# Changing a minibinder on the sheet of heat shock protein 15

The binder covered a patch of heat shock protein 15, from a Gammaproteobacteria bacterium, made of β-strands, their adjoining loops and the start of a helix. Small and nonpolar side chains lined the strands, with charged ones around the edges. The 73-residue minibinder faced this surface with strands of its own.

Target sequence: MRIDRWLWCARFFKSRSAAAEAVRGGHVRVNGQRVKPAHAVKIGDALRCTYAHGNERDVAIVGLPKRRGPPAEAAACYVESAESIERRRRAAEERSARTSFAPPTSGRPDKRTRRLLLKARQRGPLSEP

Starting binder: HFEMLSGKLVELWREGRRRSMVYIAEYRLGGEERVAYVEAVVEDRIRFEPLSPDAPPEVIEELKRRFRERLRQ

Predicted starting complex, target first:
């Protein structure tokens, strides 16, 4: 299965062409290497996806989707590293803090972290559409 | 009962001595092939994360055993 199709079906990108552009641009690495959009992926491949704000996702492929289905189907195709989840959680907190200049007491990180982790375990889509 | 078909230890991320790793395996149960995984943070010891859903406990324990075995190689 091509990596650009996989990324689209797994809902990492909104379109297949956006996935292909990200792969060509070197924003997606398979097992530590740049690849072409047509590169075939398999169960057990490690992916690192780099997003516009320097956010990274580290995932392993555990399923090959046959279609771009609902978010729960997409989430079942990969497992994300604990560090990747934690990194995304901290970035979300930083965005909230920027809009609310409420220093140390606003949304104490541990409580927000727990809520975000619980939502992610329920298979919330990433906050990025 | 189940039959292990294949498996692979994958490092997803590293910082210093701390590594995020996953063991992904294919297995057969009741004539159906399935995929299961266990994820751990490895530093001085192995700390397994919450387990993949839907895998039988005996499969998970075998994946943990194979995780440790592959890590020592």

All structures and outcomes below were computed, and remain predictions unchecked by experiment. Each mutant was built from and compared with the reference, meaning the best design up to that point. Changes always refer to binder residues.

## 1. Lys8Gln

Lys8, on the binder's first strand, sat near the like charge of target Lys42. With Lys8Gln applied, contact with the target was predicted to weaken. The glutamine removed the charge pairing and hydrogen-bonded to the backbone of target Ile43. Both looked helpful, so the contacts did not explain the loss, and Lys8 stayed.

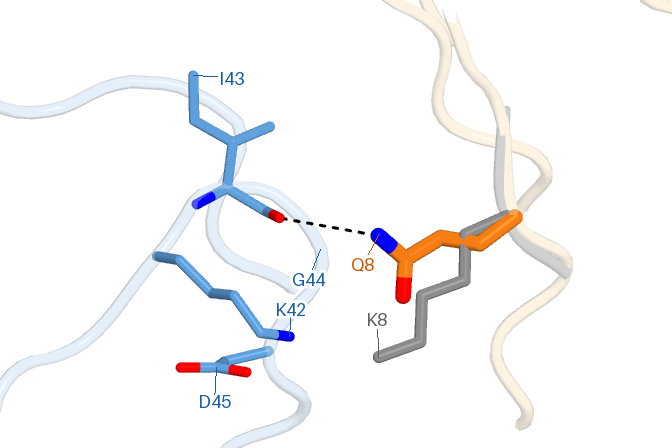
Lys8Gln beside target Lys42, Ile43, Gly44 and Asp45, with the old side chain gray, the new one orange and target residues blue. The close-ups each come from a single predicted structure, whose polar contacts are dashed; the text goes by what most predictions agree on, which may be fewer bonds.

## 2. Tyr37Leu

Tyr37, on the third strand, rested against target Val62 and Val79. Given Tyr37Leu, predicted binding dropped sharply, and the model could no longer place the binder reliably. Leucine is also hydrophobic, but it probably lacked the reach and flat face needed to cover both valines. Tyr37 was retained.

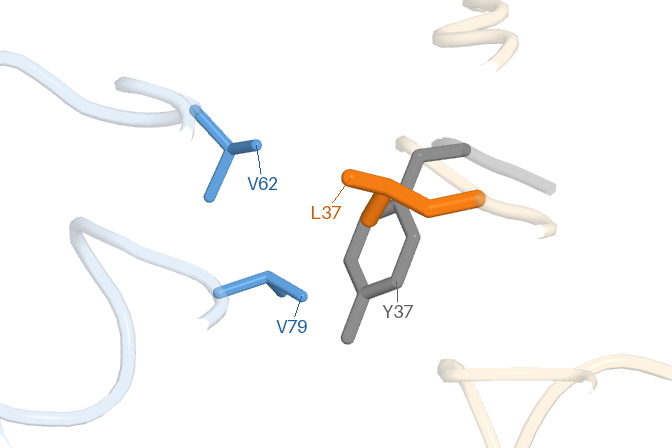
Tyr37Leu with target Val62 and Val79.

## 3. Ile24Val

Ile24, on the second strand, leaned on target Val62. Ile24Val yielded a binder expected to grip more firmly than the reference. The valine still met Val62 and also lay against target Gly44. Removing one methyl group may have let the two surfaces settle closer while preserving a β-branched residue suited to a strand. This mutant became the reference.

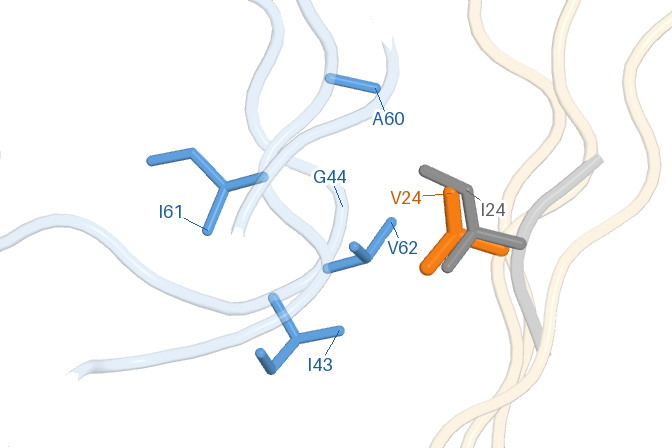
Ile24Val near target Gly44, Ala60 and Val62.

## 4. Val10Asp

Val10, on the first strand, lay against target Ala46. The predicted verdict on Val10Asp was a large loss. No dependable arrangement of the complex emerged. A carboxylate pressed against an alanine would shed water without gaining a partner, and aspartate is a poor strand former, so either effect could have been responsible. The change was dropped.

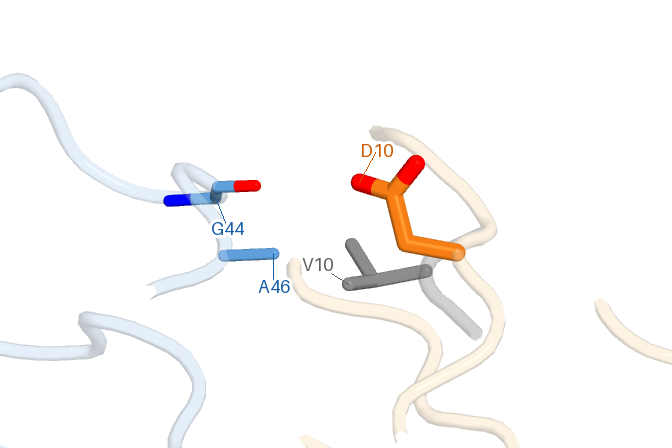
Val10Asp overlaid on the earlier design's pose, with target Gly44 and Ala46.

## 5. Leu12Glu/Glu26Phe

Leu12, on the first strand, nestled against target Val59, Ala60 and Ser81, while Glu26, on the second, only grazed target Ile43. With Leu12Glu/Glu26Phe in place, contact was expected to weaken greatly, and the binder's position became uncertain. Putting a charge on the mostly nonpolar site under Leu12 seemed the likelier cause, although the two changes were not separated. Neither was kept.

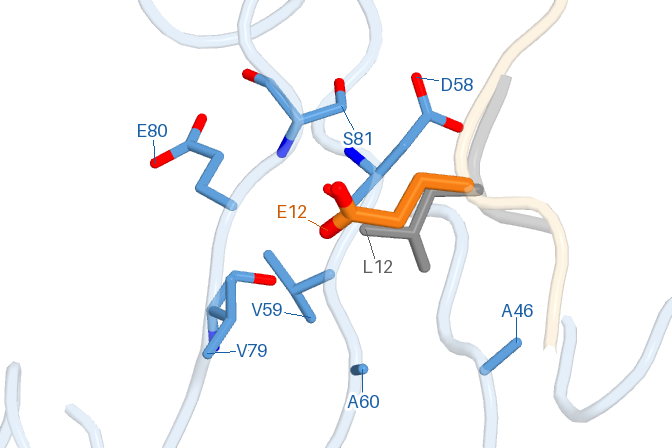
Leu12Glu overlaid on the earlier design's pose, near target Val59, Ala60 and Ser81.

## 6. Val22Asn

Val22, on the second strand, made only slight contact with target Val79. Modelled binding fell steeply with Val22Asn, leaving no trustworthy docking geometry. So light a contact hardly accounted for this. The valine may have supported the binder's sheet, or occupied a spot too sheltered for a polar amide, and it remained in the reference.

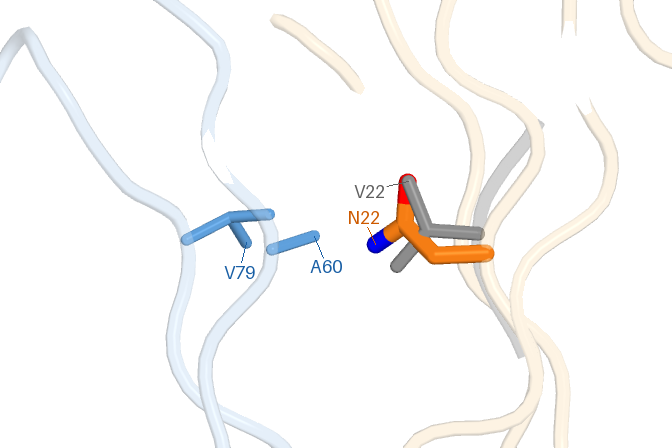
Val22Asn with target Ala60 and Val79.

## 7. Lys8Arg/Leu12Phe

Binder Lys8 was close to target Lys42, and binder Leu12 covered target Val59, Ala60 and Ser81. Lys8Arg/Leu12Phe produced a binder predicted to hold less firmly than the reference.

The arginine remained near Lys42, but it also touched target Gly44 and formed a salt bridge with target Asp45. The phenylalanine kept the leucine's partners and added target Asp58. The ring may have been too bulky, but the longer contact list did not explain the loss or assign it to either change. Both were discarded.

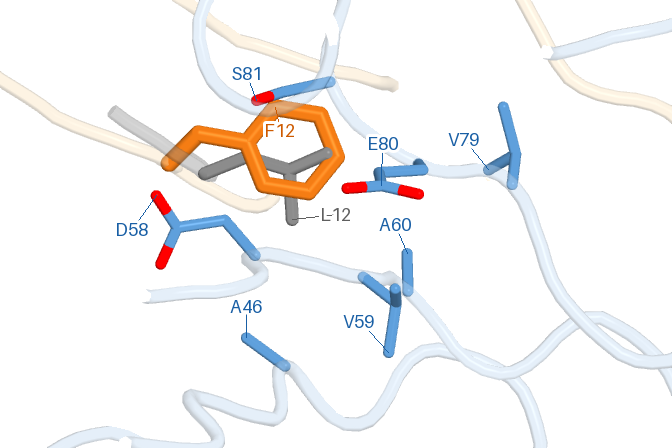
Leu12Phe among target Asp58, Val59, Ala60 and Ser81.

## 8. Val10Thr

Binder Val10 had target Ala46 as its partner. Val10Thr came out as neutral in the prediction. Threonine preserved that contact and hydrogen-bonded to the backbone of target Gly44, while binder Lys8 gained a salt bridge with target Asp45. Unlike aspartate, threonine is uncharged and shaped like valine, which probably explained why it was tolerated. With no clear gain, Val10 stayed.

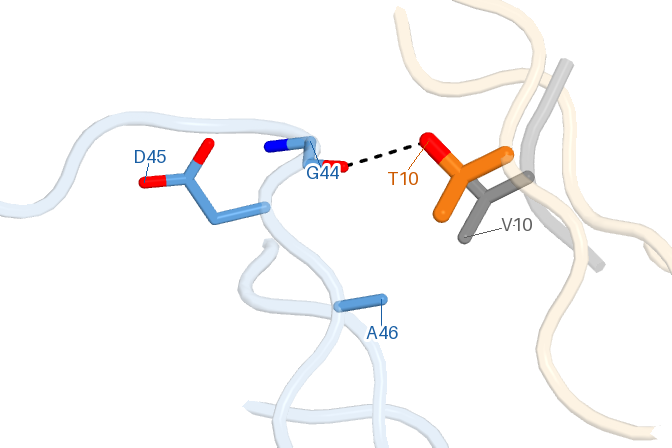
Val10Thr with target Gly44, Asp45 and Ala46.

## 9. Val24Thr/Tyr37Lys

Binder Val24 touched target Gly44 and Val62, and binder Tyr37 spanned target Val62 and Val79. Once Val24Thr/Tyr37Lys was applied, contact was predicted to become far weaker, and the model found no convincing fit. Both changes brought polar groups to the hydrophobic surface around Val62. Losing the tyrosine ring might have sufficed, as it had in mutant 2, so the threonine's own effect was unknown. The pair was set aside.

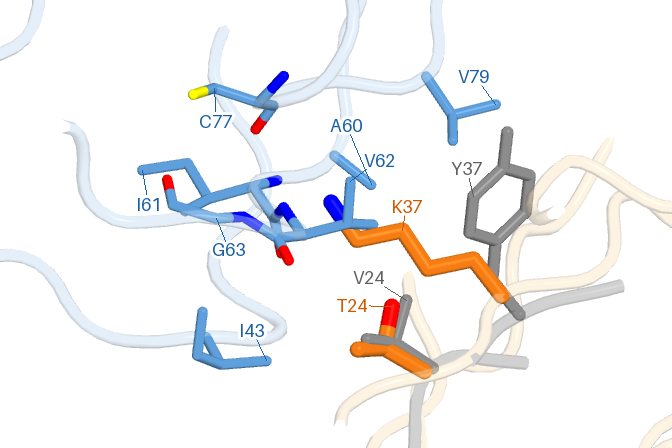
Val24Thr/Tyr37Lys overlaid on the earlier design's pose, near target Ile43, Val62 and Val79.

## 10. Trp13Phe/Pro50Glu

Trp13, on the first strand, lay against Glu83 in the target's helix. Pro50, on the fourth strand, had no persistent target contact. Given Trp13Phe/Pro50Glu, predicted binding rose.

The phenylalanine stayed against Glu83, and the glutamate just brushed target Val79. Binder Leu12 gained contact with target Ala46 and binder Val22 with target Ala60, while binder Val24 lost target Gly44. The smaller ring may have allowed a small shift, or replacing proline may have regularized the fourth strand, but neither change could be credited alone. Both entered the reference.

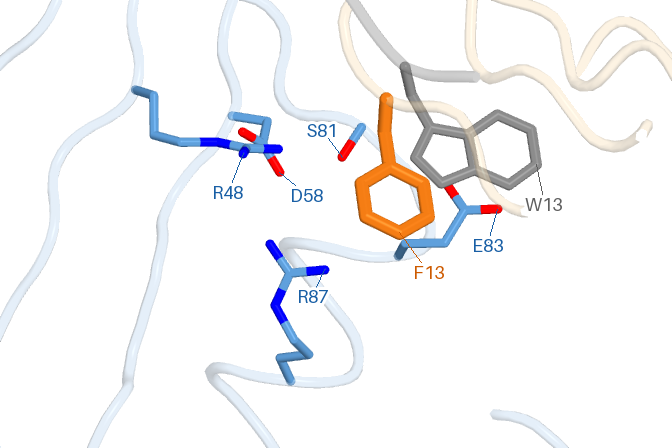
Trp13Phe near target Arg48, Glu83 and Arg87.

## 11. Phe13Ala/Val22Ile

Binder Phe13 leaned on target Glu83, and binder Val22 now sat against target Ala60 and Val79. Phe13Ala/Val22Ile gave a binder expected to grip much less firmly than the reference.

The alanine only skimmed target Arg48, Asp58, Ser81, Glu83 and Arg87, whereas the isoleucine kept both of the valine's partners. Binder Val24 regained target Gly44, but binder Leu12 lost target Asp58 and binder Glu39 lost target Val79. The space left by the ring was a plausible cause, though crowding by the isoleucine could not be excluded. Neither change went forward.

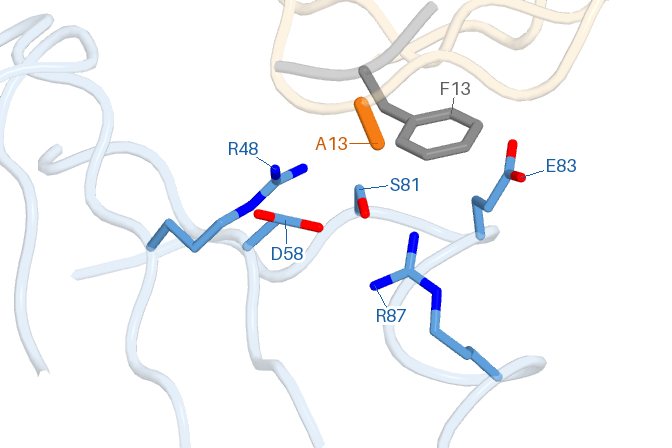
Phe13Ala with target Arg48, Asp58, Ser81, Glu83 and Arg87.

## 12. Arg14Glu

Arg14, on the first strand, had no lasting contact with the target. The computed verdict on Arg14Glu was a large loss. The glutamate also lacked a steady partner, and the only contact difference was that binder Val24 regained target Gly44, which did not explain the result. Reversing the charge may have disturbed the binder's own structure or its longer-range electrostatics. Arg14 was kept.

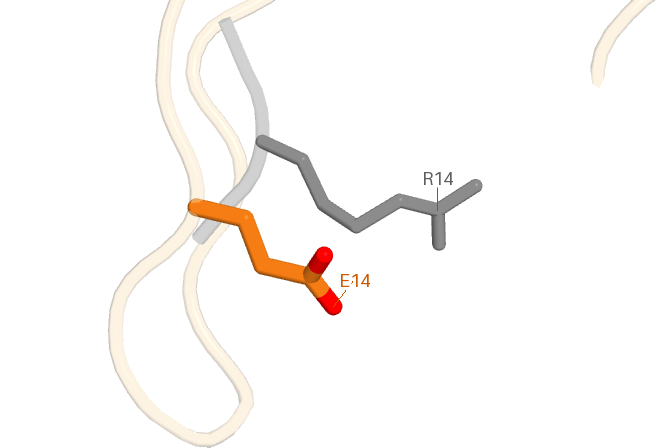
Arg14Glu, with no target residue close enough to be drawn.

## 13. Val24Ile

Binder Val24 rested on target Val62 in the current reference. When Val24Ile restored the starting residue, contact was predicted to weaken markedly. The isoleucine still reached Val62, but binder Val22 lost its contact with target Ala60. Together with mutant 3, this suggested that the extra methyl group propped the neighboring surfaces apart. Valine stayed.

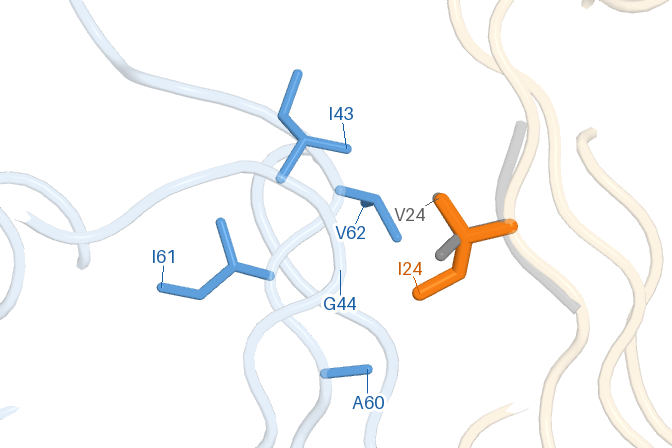
Val24Ile near target Gly44, Ala60 and Val62.

## 14. Glu39Tyr

Glu39, on the third strand, lay against target Val79. With Glu39Tyr, modelled binding rose. The tyrosine covered target Val79 and Ser81 and hydrogen-bonded to the backbone of target Ala82.

Binder Val24 recovered target Gly44, while binder Leu12 lost target Ala46 and Asp58, and binder Val22 lost target Ala60. The ring probably suited the valine better than a charged side chain had, and its hydroxyl could reach the start of the helix. This mutant became the reference.

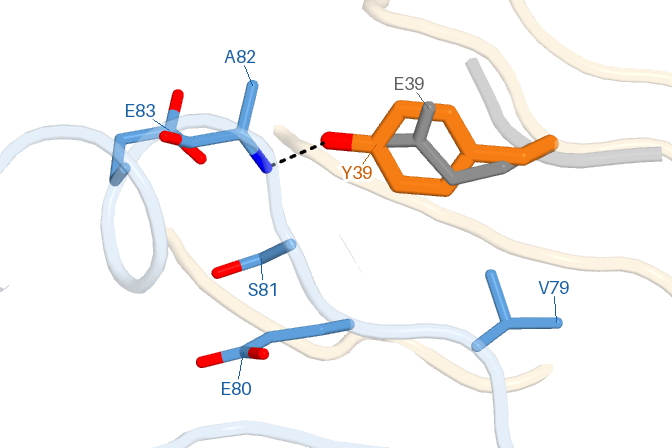
Glu39Tyr with target Val79, Ser81 and Ala82.

## 15. Tyr39Phe

Binder Tyr39 contacted target Val79 and Ser81 and bonded to the backbone of target Ala82. Tyr39Phe yielded a binder predicted to hold less firmly than the reference. The ring kept both of its contacts, but the hydrogen bond disappeared and binder Leu12 lost target Ser81. Because only the hydroxyl had been removed, that group appeared to contribute beyond the ring itself. Tyr39 was retained.

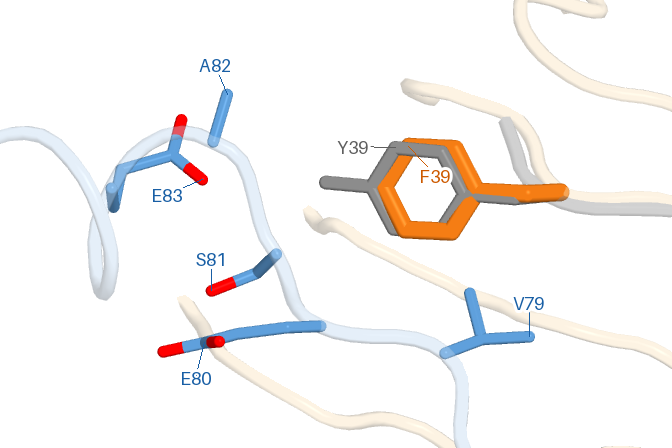
Tyr39Phe with target Val79, Ser81 and Ala82.

## 16. Ser20His

Ser20, on the second strand, hydrogen-bonded to target Glu83. The prediction for Ser20His was a loss. The histidine made only glancing contact with target Ser81 and Glu83, and binder Glu15 came near the like charge of Glu83. The larger side chain probably could not reproduce the geometry of the serine's bond, so Ser20 stayed.

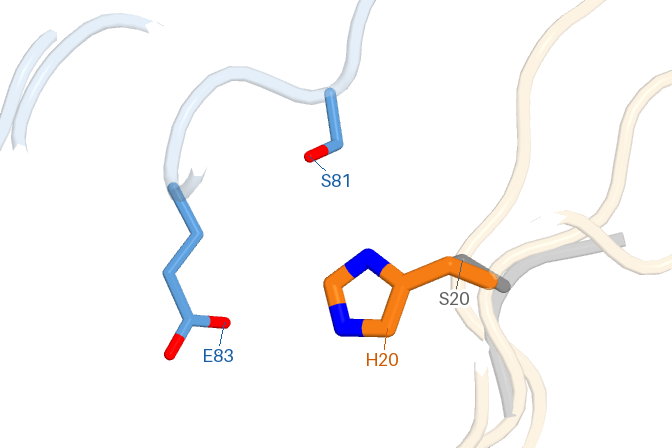
Ser20His with target Ser81 and Glu83.

## 17. Leu12Arg/Tyr37Gly

Binder Leu12 made a backbone hydrogen bond with target Arg48 and lay against target Val59, Ala60 and Ser81. Binder Tyr37 covered target Val62 and Val79. With Leu12Arg/Tyr37Gly applied, contact was expected to weaken severely, and no reliable binding mode remained. One change put a charge on a largely nonpolar site and the other removed a whole ring. Either could have been enough, and neither was kept.

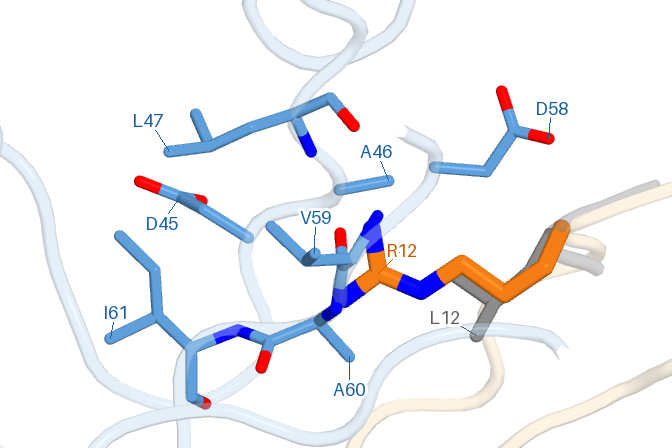
Leu12Arg overlaid on the earlier design's pose, near target Ala46, Val59 and Ala60.

## 18. Phe13Trp

Binder Phe13 sat against target Glu83. Given Phe13Trp, predicted binding stayed about level. The tryptophan touched target Arg48 and Arg87 as well as Glu83, without evident benefit, so either aromatic ring seemed adequate. This hinted that Pro50Glu had contributed to the gain in mutant 10, although the arrival of binder Tyr39 in between made that uncertain. Phe13 remained.

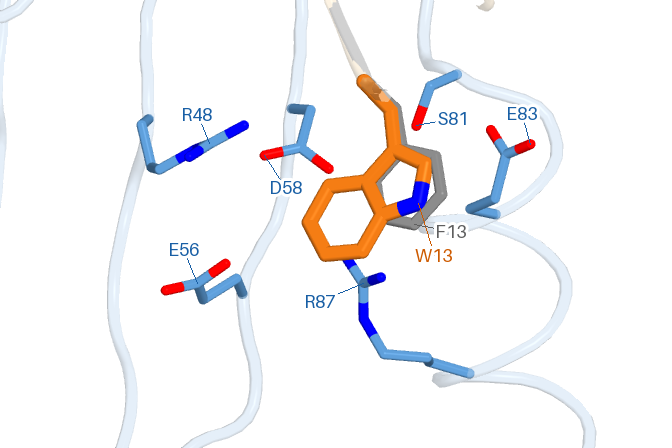
Phe13Trp with the old binder overlaid on the new pose, near target Arg48, Glu83 and Arg87.

## 19. Lys8Glu/Glu26Asp

Binder Lys8 now lightly touched target Asn31 and Gly44, and binder Glu26 grazed target Ile43. Lys8Glu/Glu26Asp gave a binder expected to grip less firmly than the reference.

The new glutamate formed a salt bridge with target Lys42, while the shorter aspartate had no consistent partner. Binder Val22 gained target Ala60 and Val79, and binder Val24 lost target Gly44. An exposed salt bridge may add little, and aspartate may have weakened the second strand, but the cause was not isolated. Both changes were dropped.

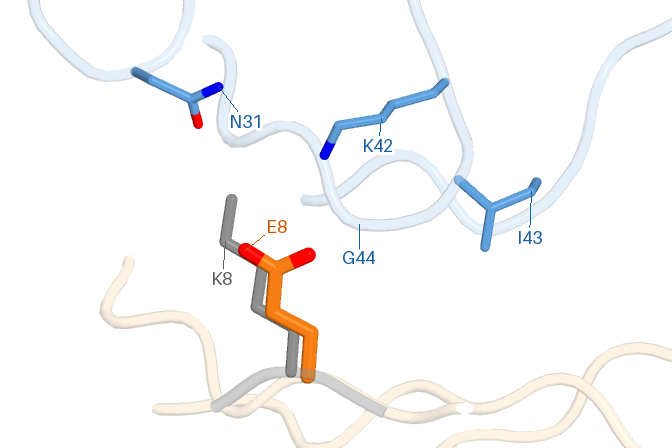
Lys8Glu with target Asn31, Lys42, Ile43 and Gly44.

## The resulting design

The best design was mutant 14, which carried Trp13Phe/Ile24Val/Glu39Tyr/Pro50Glu relative to the start. It was predicted to bind far better than the starting binder, and its interface was modelled with confidence.

Final binder: HFEMLSGKLVELFREGRRRSMVYVAEYRLGGEERVAYVYAVVEDRIRFEELSPDAPPEVIEELKRRFRERLRQ

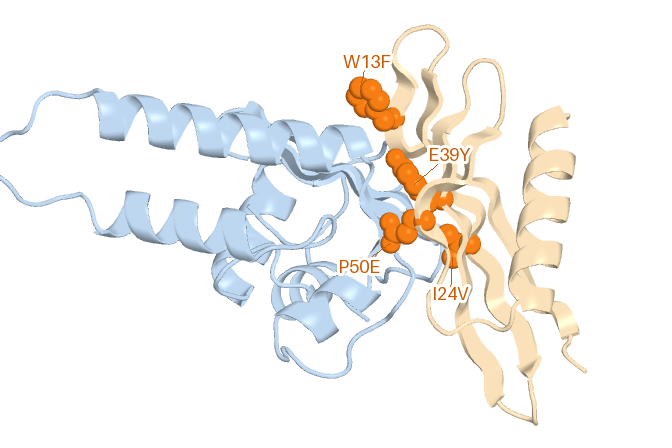
The whole final complex, with the target pale blue, the binder pale orange and side chains that differ from the start shown as orange spheres.

## What the predictions favored on this target

The predictions favored a closely fitted, mostly nonpolar sheet over the target's strands. Binder position 10 suited a small, uncharged, β-branched residue against target Ala46, either valine or threonine. Leucine at 12 covered target Val59, Ala60 and Ser81, although its replacements were tested only in pairs. Around target Val62, the favored set was valine rather than isoleucine at 24, the unvaried Val35, which also met target Ile43, and tyrosine at 37 reaching across to target Val79.

Toward the target's helix, aromatic rings and well-placed polar groups were favored. Tyrosine at 39 covered target Val79 and Ser81 and bonded to the backbone of target Ala82. Target Glu83 was met by phenylalanine or tryptophan at 13, a hydrogen bond from Ser20 and a salt bridge from the unvaried Arg18.

The predictions argued against charges at binder positions 10, 12 and 37, loss of the rings at 13 and 37, and extra bulk at 20 and 24, though some of that evidence came from paired changes. They also favored keeping Arg14 and Val22 despite their sparse contacts. No mutant that gave position 8 a new hydrogen bond or salt bridge improved predicted binding, so an added contact alone was a poor reason to accept a change.